# An antibody Fv against a GNAT family acetyltransferase

The surface covered by this Fv centred on a strongly acidic loop of a GNAT family acetyltransferase from Eubacteriales. Beside the loop, strands and a helix offered a mix of hydrophobic and charged side chains.

Target sequence: MEGITLYSIDYYKKSVFKGSYRGMNFRISKDGDEEGKKLLATAWKGPFILEKTKEEPVTMAFNFSDEGLLEADEWLTKQQKLLCPGVGEE

Starting Fv: VH: QVQLVQSGAEVKKPGSSVKVSCKASGYTISNFRTHWVRQAPGQGLEWIGYIRLSKGSIEYNQNFKDKATITADESTNTAYMELSSLRSEDTAFYFCARAKDDEDYWGQGTTVTVSS VL: DIQLTQSPSSLSASVGDRVTMSCKSSQSHSYSSLSSFHVAWYQQKPGKAPKLLIYWVNSLASGVPSRFSGSGSGTDFTLTISSLQPEDIATYYCHQRGKINTFGGGTKLEIK

Computed backbone of the complex, before any changes:
């Protein structure tokens, strides 16, 4: 996602990232427990927060690593084009 | 390597109790959740609960809270599940398991038969 | 607690067919500390312990043939066999992990 800084994986050990990108709202968080953890990305069409939206969110899990965070960024970029076609194009 | 070996088959009368053992080798049992799962003849899998001693955690399926007691003994590297007040409906295969991502290990199963 | 509903309960297909089966959760996994997005799929043959096929919704377990795949989002999850083989005769269970665990009721797969 161009212009979005997602930090490093260390941020997600204790924090959740919530953002908007070209009409898409998204969330990135840690998911799981001692039997396995992942980086979880959720995307939905805006403008409402996840708790208030009537849109159907889509969710994907990635490895809990800086590499997995890059893959989540790529996946979210693709989801924006599916959920919000044409929004934010110059 | 990692192995879970369960105690042998049990035939019990209604109203009695049974204790099934699950001995771990290749790892320290207290450092992982040990799950118990049952399967009645011709039926699906039911999760009973788990224990992890190193974190002092025990969790139960609500349907088994009054039926099953899960314990573990670190000195023998063995987990236990005790079933109380046995009924014919408790006739099943009982498995112990350790799961972490794709690291999935199951005991061979223990048949418990409850009959008059 | 979360409930998993598998459908169909039984399924018959020919060798080489593409087979799909469904697992539906009673709750979204996105926010619960009692459960996680970790849905697994198990294969079980009579008299044997379950065998892990898929973990974390769509990750293939080590040594499992690539004809098996998983997908899902929200509350709906799918196991797919791209080209059914004779050795795939089994019952398949979805499994939700977390602090509280749940199995689906199973889908029995038979080959015509």
């Amino acid at each position: 996602m161009e212009g979005i800084t997602l930090y490093s994986i260390d941020y997600y050990k204790k924090s959740v990232f919530k953002g908007s990108y070209r009409g898409m709202n998204f969330r990135i968080s840690k998911d799981g427990d001692e039997e396995g953890k992942k980086l979880l990305a959720t995307a939905w069409k805006g403008p409402f927060i996840l708790e208030k939206t009537k849109e159907e969110p889509v969710t994907m899990a990635f490895n809990f690593s800086d590499e997995g965070l890059l893959e989540a960024d790529e996946w979210l970029t693709k989801q924006q084009k599916l959920l919000c076609p044409g929004v934010g194009e110059e | 390597q990692v192995q879970l070996v369960q105690s042998g088959a049990e035939v019990k009368k209604p109203g009695s109790s049974v204790k099934v053992s699950c001995k771990a080798s290749g790892y320290t049992i207290s450092n992982f959740r040990t799950h118990w799962v049952r399967q009645a003849p011709g039926q699906g899998l039911e999760w009973i609960g788990y224990i992890r001693l190193s974190k002092g955690s025990i969790e139960y399926n609500q349907n088994f809270k009054d039926k099953a007691t899960i314990t573990a003994d670190e000195s023998t590297n063995t987990a236990y599940m005790e079933l109380s007040s046995l009924r014919s409906e408790d006739t099943a295969f009982y498995f112990c398991a350790r799961a972490k991502d794709d690291e999935d290990y199951w005991g061979q199963g223990t048949t418990v038969t409850v009959s008059s | 607690d979360i409930q998993l509903t598998q459908s169909p309960s039984s399924l018959s297909a020919s060798v080489g067919d593409r087979v799909t089966m469904s697992c539906k959760s009673s709750q979204s996994h996105s926010y619960s500390s009692l459960s996680s997005f970790h849905v697994a799929w198990y294969q079980q043959k009579p008299g044997k312990a379950p065998k892990l096929l898929i973990y974390w919704v769509n990750s293939l377990a080590s040594g499992v043939p690539s004809r098996f795949s998983g997908s899902g989002s929200g509350t709906d999850f799918t196991l797919t066999i791209s080209s059914l083989q004779p050795e795939d005769i089994a019952t398949y269970y979805c499994h939700q992990r977390g602090k509280i665990n749940t199995f689906g009721g199973g889908t029995k797969l038979e080959i015509k």

All structures and binding effects here were computed, so they are informed guesses rather than measurements. Binder residues are marked HC (heavy chain) or LC (light chain), and numbering runs sequentially along each chain.

## HC R33S/H35Y with LC S30P

HC Arg33 formed salt bridges with target Asp33, Glu34 and Glu35, while HC His35 hydrogen-bonded to the last of these. LC Ser30 made a backbone hydrogen bond to target Arg27.

With these swaps in place, predicted engagement was far worse than for the starting Fv, which remained the working design. No reliable pose emerged. Removing a positive charge from among the carboxylates was a plausible cause, though the swaps were not tested separately.

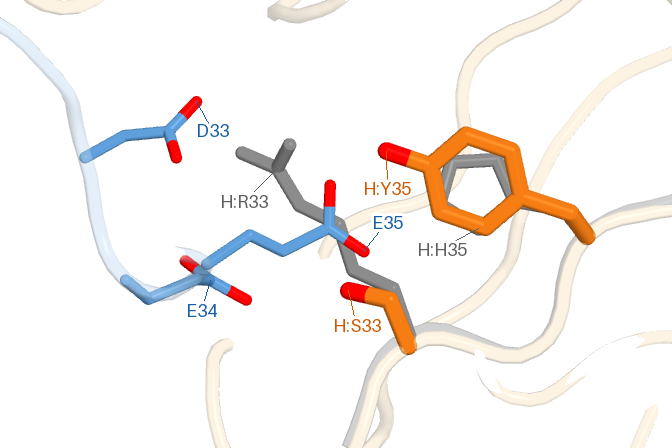
HC R33S/H35Y beside target Asp33, Glu34 and Glu35, with old side chains gray, new ones orange and target residues blue. The close-ups each come from a single predicted structure, whose polar contacts are dashed; a bond that most other predictions lack is treated as absent in the text.

## HC R52G with LC Y31E/G98A

HC Arg52 paired with target Glu34, LC Tyr31 lay against target Arg27 and Leu50, and LC Gly98 grazed target Asp33.

In simulations, this variant was predicted to bind far less favorably than the working design and could not be placed with confidence. Losing an arginine while adding a glutamate probably suited the acidic surface poorly.

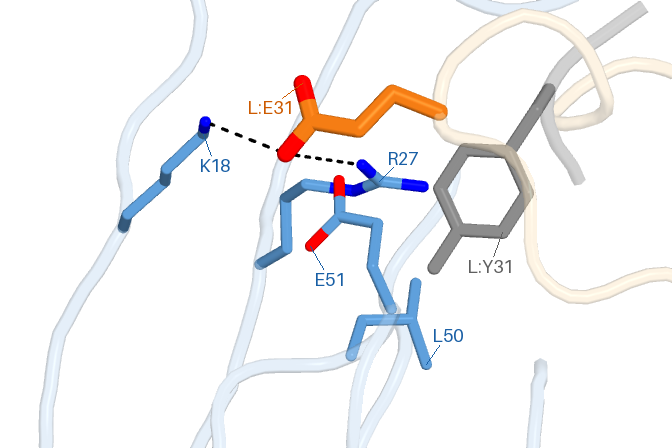
LC Y31E with target Lys18, Arg27, Leu50 and Glu51.

## HC G56D with LC Y31G

HC Gly56, in CDR-H2, had no steady target contact, while LC Tyr31, in CDR-L1, rested on target Arg27 and Leu50.

Per the model, the pair probably enhanced recognition, and this variant became the working design. Neither new residue touched the target consistently, so the contacts did not explain the gain. The tyrosine's original packing was apparently dispensable.

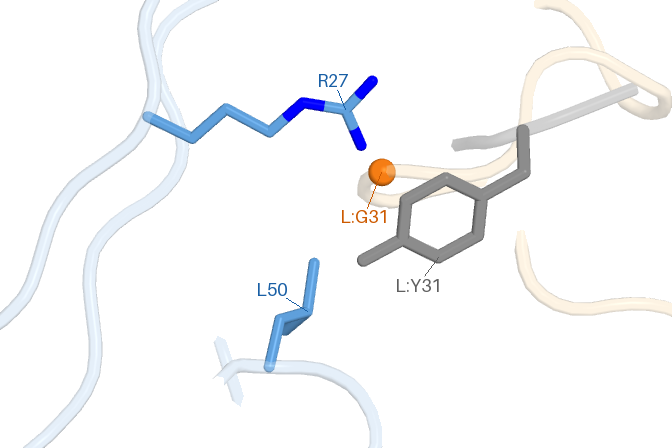
LC Y31G near target Arg27 and Leu50.

## HC R52N/K55Y/K100Y

HC Arg52 and HC Lys55 both leaned on target Glu34, the arginine through a salt bridge. HC Lys100, in CDR-H3, lay against target Glu35.

Taken together, the swaps appeared to strongly disfavor modelled binding and were dropped. There was no dependable pose to inspect, but stripping three positive charges from around the acidic loop likely weakened its attraction to the heavy chain.

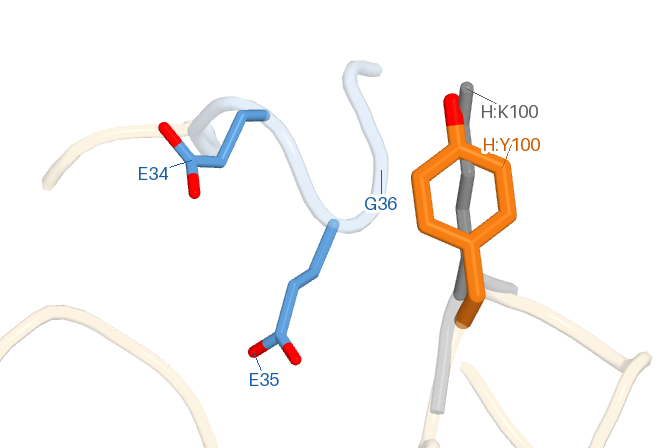
HC K100Y beside target Glu34, Glu35 and Gly36.

## HC D101T with LC F37S/G98A

HC Asp101 shared a backbone-to-backbone hydrogen bond with target Glu35, and LC Gly98 brushed target Asp33. LC Phe37 made a backbone hydrogen bond to target Asp31 and covered target Leu40, Thr59, Met60 and Ala61.

The variant lost much of its predicted affinity and was set aside. Its placement was uncertain. Serine is too small and polar to replace a phenyl ring on those strands, which may have contributed.

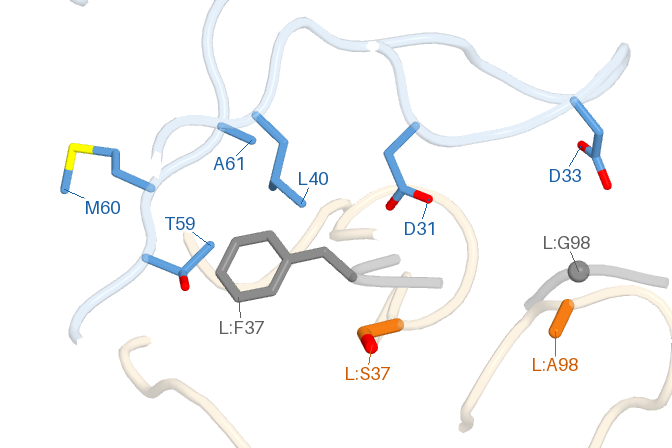
LC F37S/G98A with target Asp31, Asp33, Leu40, Thr59, Met60 and Ala61.

## HC R52Y with LC S36N/H38L

HC Arg52 formed its salt bridge with target Glu34. LC Ser36 hydrogen-bonded to target Asp31, and LC His38 lightly touched target Asp31 and Glu35.

One would have expected this variant to bind far more weakly than the working design, which was kept. No convincing complex formed. Tyrosine cannot supply arginine's charge, and the LC swaps may also have disturbed the polar fit around target Asp31.

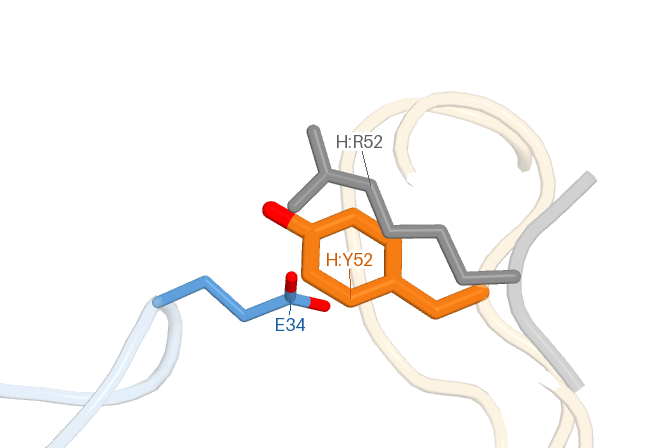
HC R52Y beside target Glu34.

## HC D101Y with LC N58T/G98R

HC Asp101 held target Glu35 backbone to backbone. LC Asn58 and LC Gly98 only skimmed target Met60 and Asp33, respectively.

With these swaps, the target was engaged far worse in the prediction, and none was retained. No trustworthy pose resulted, and the old contacts explained little. Bulky tyrosine and arginine side chains may have crowded the acidic loop despite the more favorable charge.

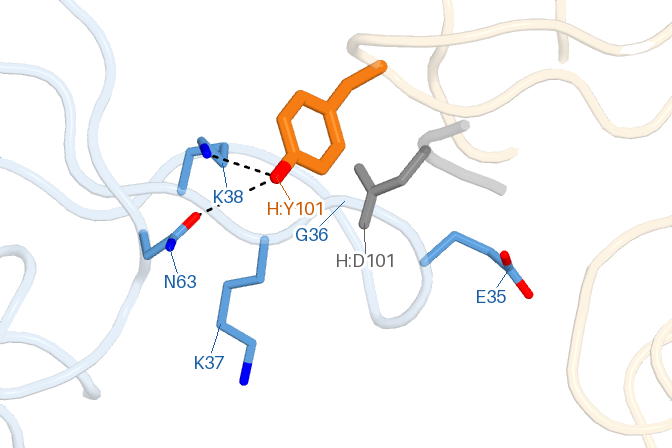
HC D101Y with target Glu35, Gly36, Lys37, Lys38 and Asn63.

## HC R33I with LC G31P/S32G

HC Arg33, in CDR-H1, bridged target Asp33, Glu34 and Glu35. Neither LC Gly31 nor LC Ser32 had a steady partner.

The variant's computed binding was far less favorable, and it was discarded. It had no well-defined pose. Isoleucine's inability to pair with carboxylates was the simplest explanation, although proline and glycine could also have reshaped CDR-L1.

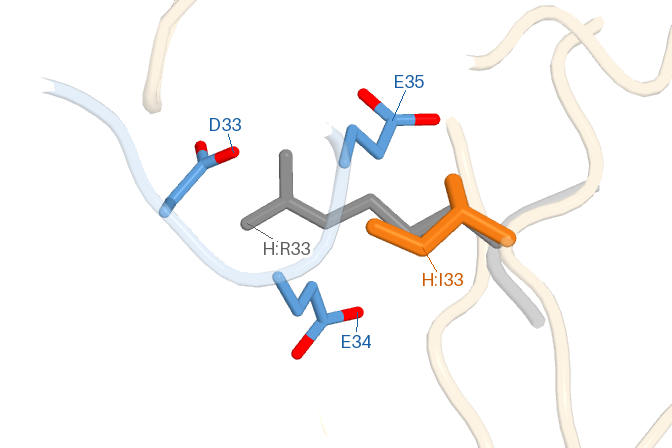
HC R33I beside target Asp33, Glu34 and Glu35.

## HC A99F with LC H29R/G31Y

HC Ala99, in CDR-H3, just reached target Glu35. LC His29 and LC Gly31, both in CDR-L1, made no lasting contact.

According to the model, these swaps probably improved recognition, and all were carried into the working design. HC Phe99 still only grazed target Glu35. LC Arg29 hydrogen-bonded to the backbone of target Leu50 and Thr53, and lay against both and target Pro57. The restored LC Tyr31 now sat on target Leu40.

Arginine's reach and hydrogen-bond donors plausibly added an anchor away from the acidic loop, though its share of the gain was not isolated.

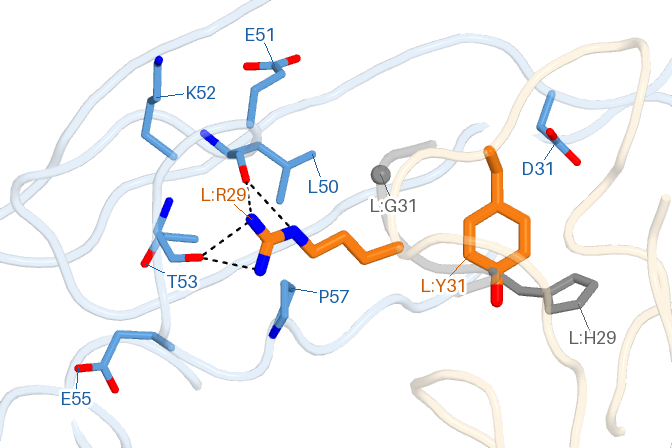
LC H29R/G31Y with target Asp31, Leu50, Thr53 and Pro57.

## HC N31S with LC F37Y

HC Asn31 had no regular target partner. LC Phe37 covered target Leu40 and Thr59 through Ala61, with a backbone hydrogen bond to target Asp31.

As a pair, the swaps appeared to weigh heavily against computed binding and were not kept. The pose shifted, and neither new residue held a contact. LC Arg29 lost its packing on target Leu50 and its bond to target Thr53, while LC Tyr31 left target Leu40. Perhaps the strand patch could not accommodate the added hydroxyl.

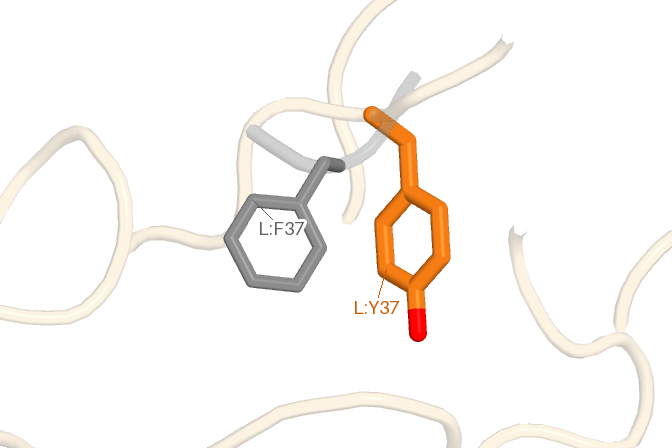
LC F37Y, with no target residue near enough to draw.

## HC D101E with LC S33Y/S36V

HC Asp101 bonded to the backbone of target Glu35, LC Ser33 brushed target Gly32 and Asp33, and LC Ser36 hydrogen-bonded to target Asp31.

Predicted affinity fell sharply, so the working design stood. In a shifted pose, HC Glu101 lay on target Gly36. LC Tyr33 made backbone hydrogen bonds to target Thr42 and Thr59 and packed against target Thr42 and Pro57. LC Val36 made a backbone bond to target Asp31 and touched target Leu40, while LC Leu34 met target Arg27.

However, LC Arg29 lost contacts with target Leu50, Thr53 and Pro57. The new interactions apparently could not repay those and the lost bond to target Glu35.

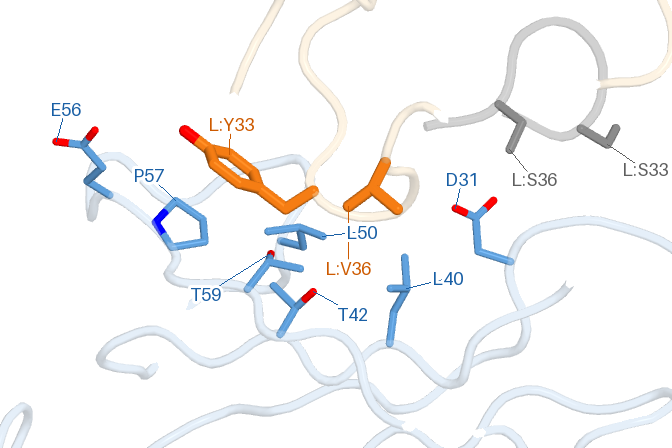
LC S33Y/S36V with target Asp31, Leu40, Thr42, Pro57 and Thr59.

## HC R33L with LC S33N/S36N

HC Arg33 paired with target Asp33, Glu34 and Glu35. LC Ser33 skimmed target Gly32 and Asp33, and LC Ser36 bonded to target Asp31.

This variant was expected to bind much more weakly and was dropped. It yielded no reliable pose. Like serine and isoleucine before it, leucine could not replace the arginine's salt bridges, which pointed to a shared cause.

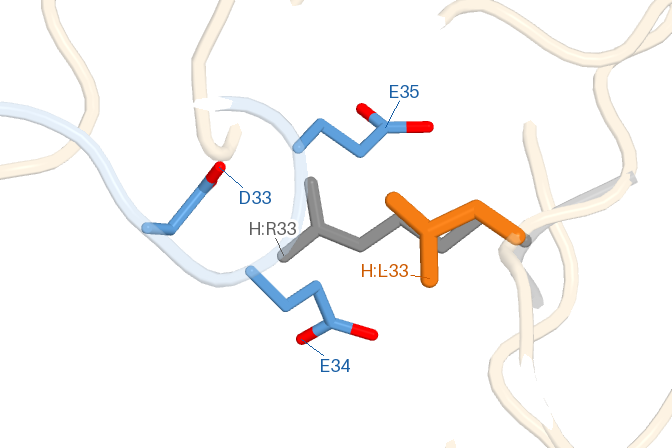
HC R33L beside target Asp33, Glu34 and Glu35.

## HC F99K with LC W56E

HC Phe99 grazed target Glu35, while LC Trp56, in CDR-L2, spread across target Asp31, Gly36, Lys37 and Lys38.

With both swaps in place, modelled engagement was far worse, and neither was kept. HC Lys99 likewise only grazed target Glu35. LC Glu56 touched target Gly36 and Lys37 and made a backbone bond to target Lys38. As the pose moved, LC Ser36 and LC His38 gained bonds to target Asp31, but LC Arg29 lost contacts with target Leu50, Thr53 and Pro57. The broad indole had probably helped seat the light chain.

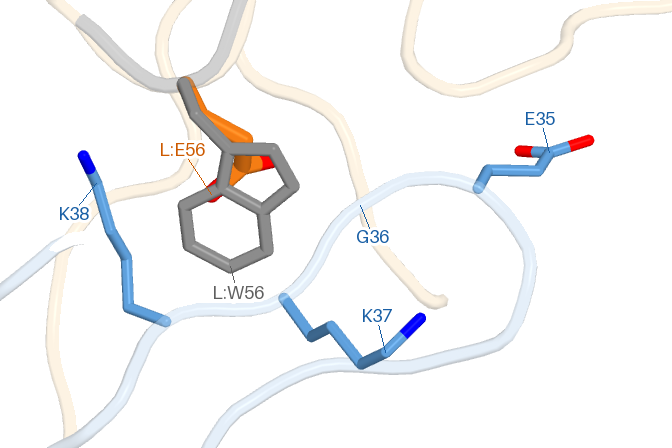
LC W56E with target Glu35, Gly36, Lys37 and Lys38.

## HC R52S/F99L with LC R29H

HC Arg52 paired with target Glu34, HC Phe99 brushed target Glu35, and LC Arg29 gripped target Leu50, Thr53 and Pro57.

In simulations, the variant was predicted to bind less favorably than the working design, which stayed. HC Ser52 hydrogen-bonded to target Glu34, while HC Leu99 and LC His29 only skimmed target Glu35 and Leu40, respectively. Losing the arginines probably mattered, with the serine's bond perhaps cushioning the loss.

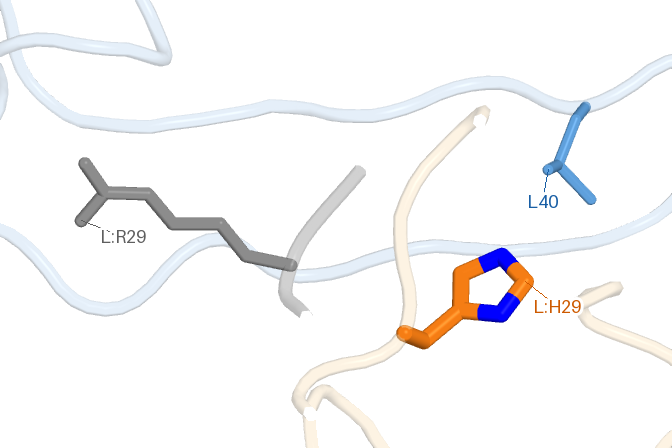
LC R29H near target Leu40.

## LC Y31M/W56Q

LC Tyr31 rested on target Leu40, and LC Trp56 covered target Asp31 and Gly36 through Lys38.

Per the model, the swaps probably impaired recognition severely, and they were not adopted. The complex was poorly defined. Flexible side chains presumably could not reproduce the flat packing surfaces of the rings.

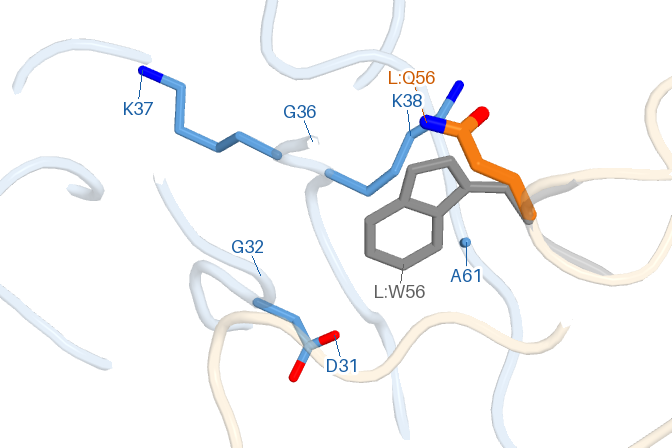
LC W56Q with target Asp31, Gly32, Gly36, Lys37, Lys38 and Ala61.

## The final design and what the target favored

The best design overall: VH: QVQLVQSGAEVKKPGSSVKVSCKASGYTISNFRTHWVRQAPGQGLEWIGYIRLSKDSIEYNQNFKDKATITADESTNTAYMELSSLRSEDTAFYFCARFKDDEDYWGQGTTVTVSS VL: DIQLTQSPSSLSASVGDRVTMSCKSSQSRSYSSLSSFHVAWYQQKPGKAPKLLIYWVNSLASGVPSRFSGSGSGTDFTLTISSLQPEDIATYYCHQRGKINTFGGGTKLEIK

It differed from the start by HC G56D/A99F and LC H29R, since LC Tyr31 had been removed and then restored. It was predicted to bind far better than the starting Fv, with moderate confidence in the interface.

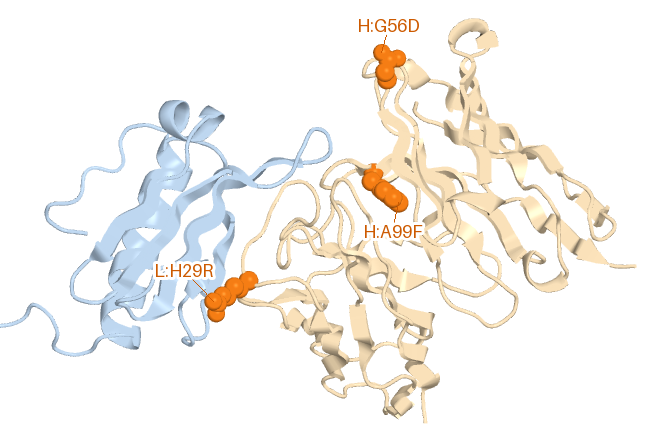
The final complex, with the target pale blue, the binder pale orange, and HC G56D/A99F and LC H29R as orange spheres.

The predictions favored positive charge and hydrogen-bond donors around target Asp33 to Glu35, supplied by HC Arg33, His35, Arg52 and Lys55. On the neighboring strands they favored aromatic packing by LC Phe37 and Trp56, joined by LC Tyr31, with the small, polar LC Ser36 bonding to target Asp31. A long donor, LC Arg29, suited the backbone of target Leu50 and Thr53. Backbone bonds from HC Asp101 to target Glu35 and from framework LC Ser73 to target Thr59 completed the interface.

Because every variant combined swaps, these preferences remained inferences. The predictions argued against neutralizing the HC arginines, making LC Phe37 or Trp56 more polar, and gaining new contacts at the cost of dislodging LC Arg29.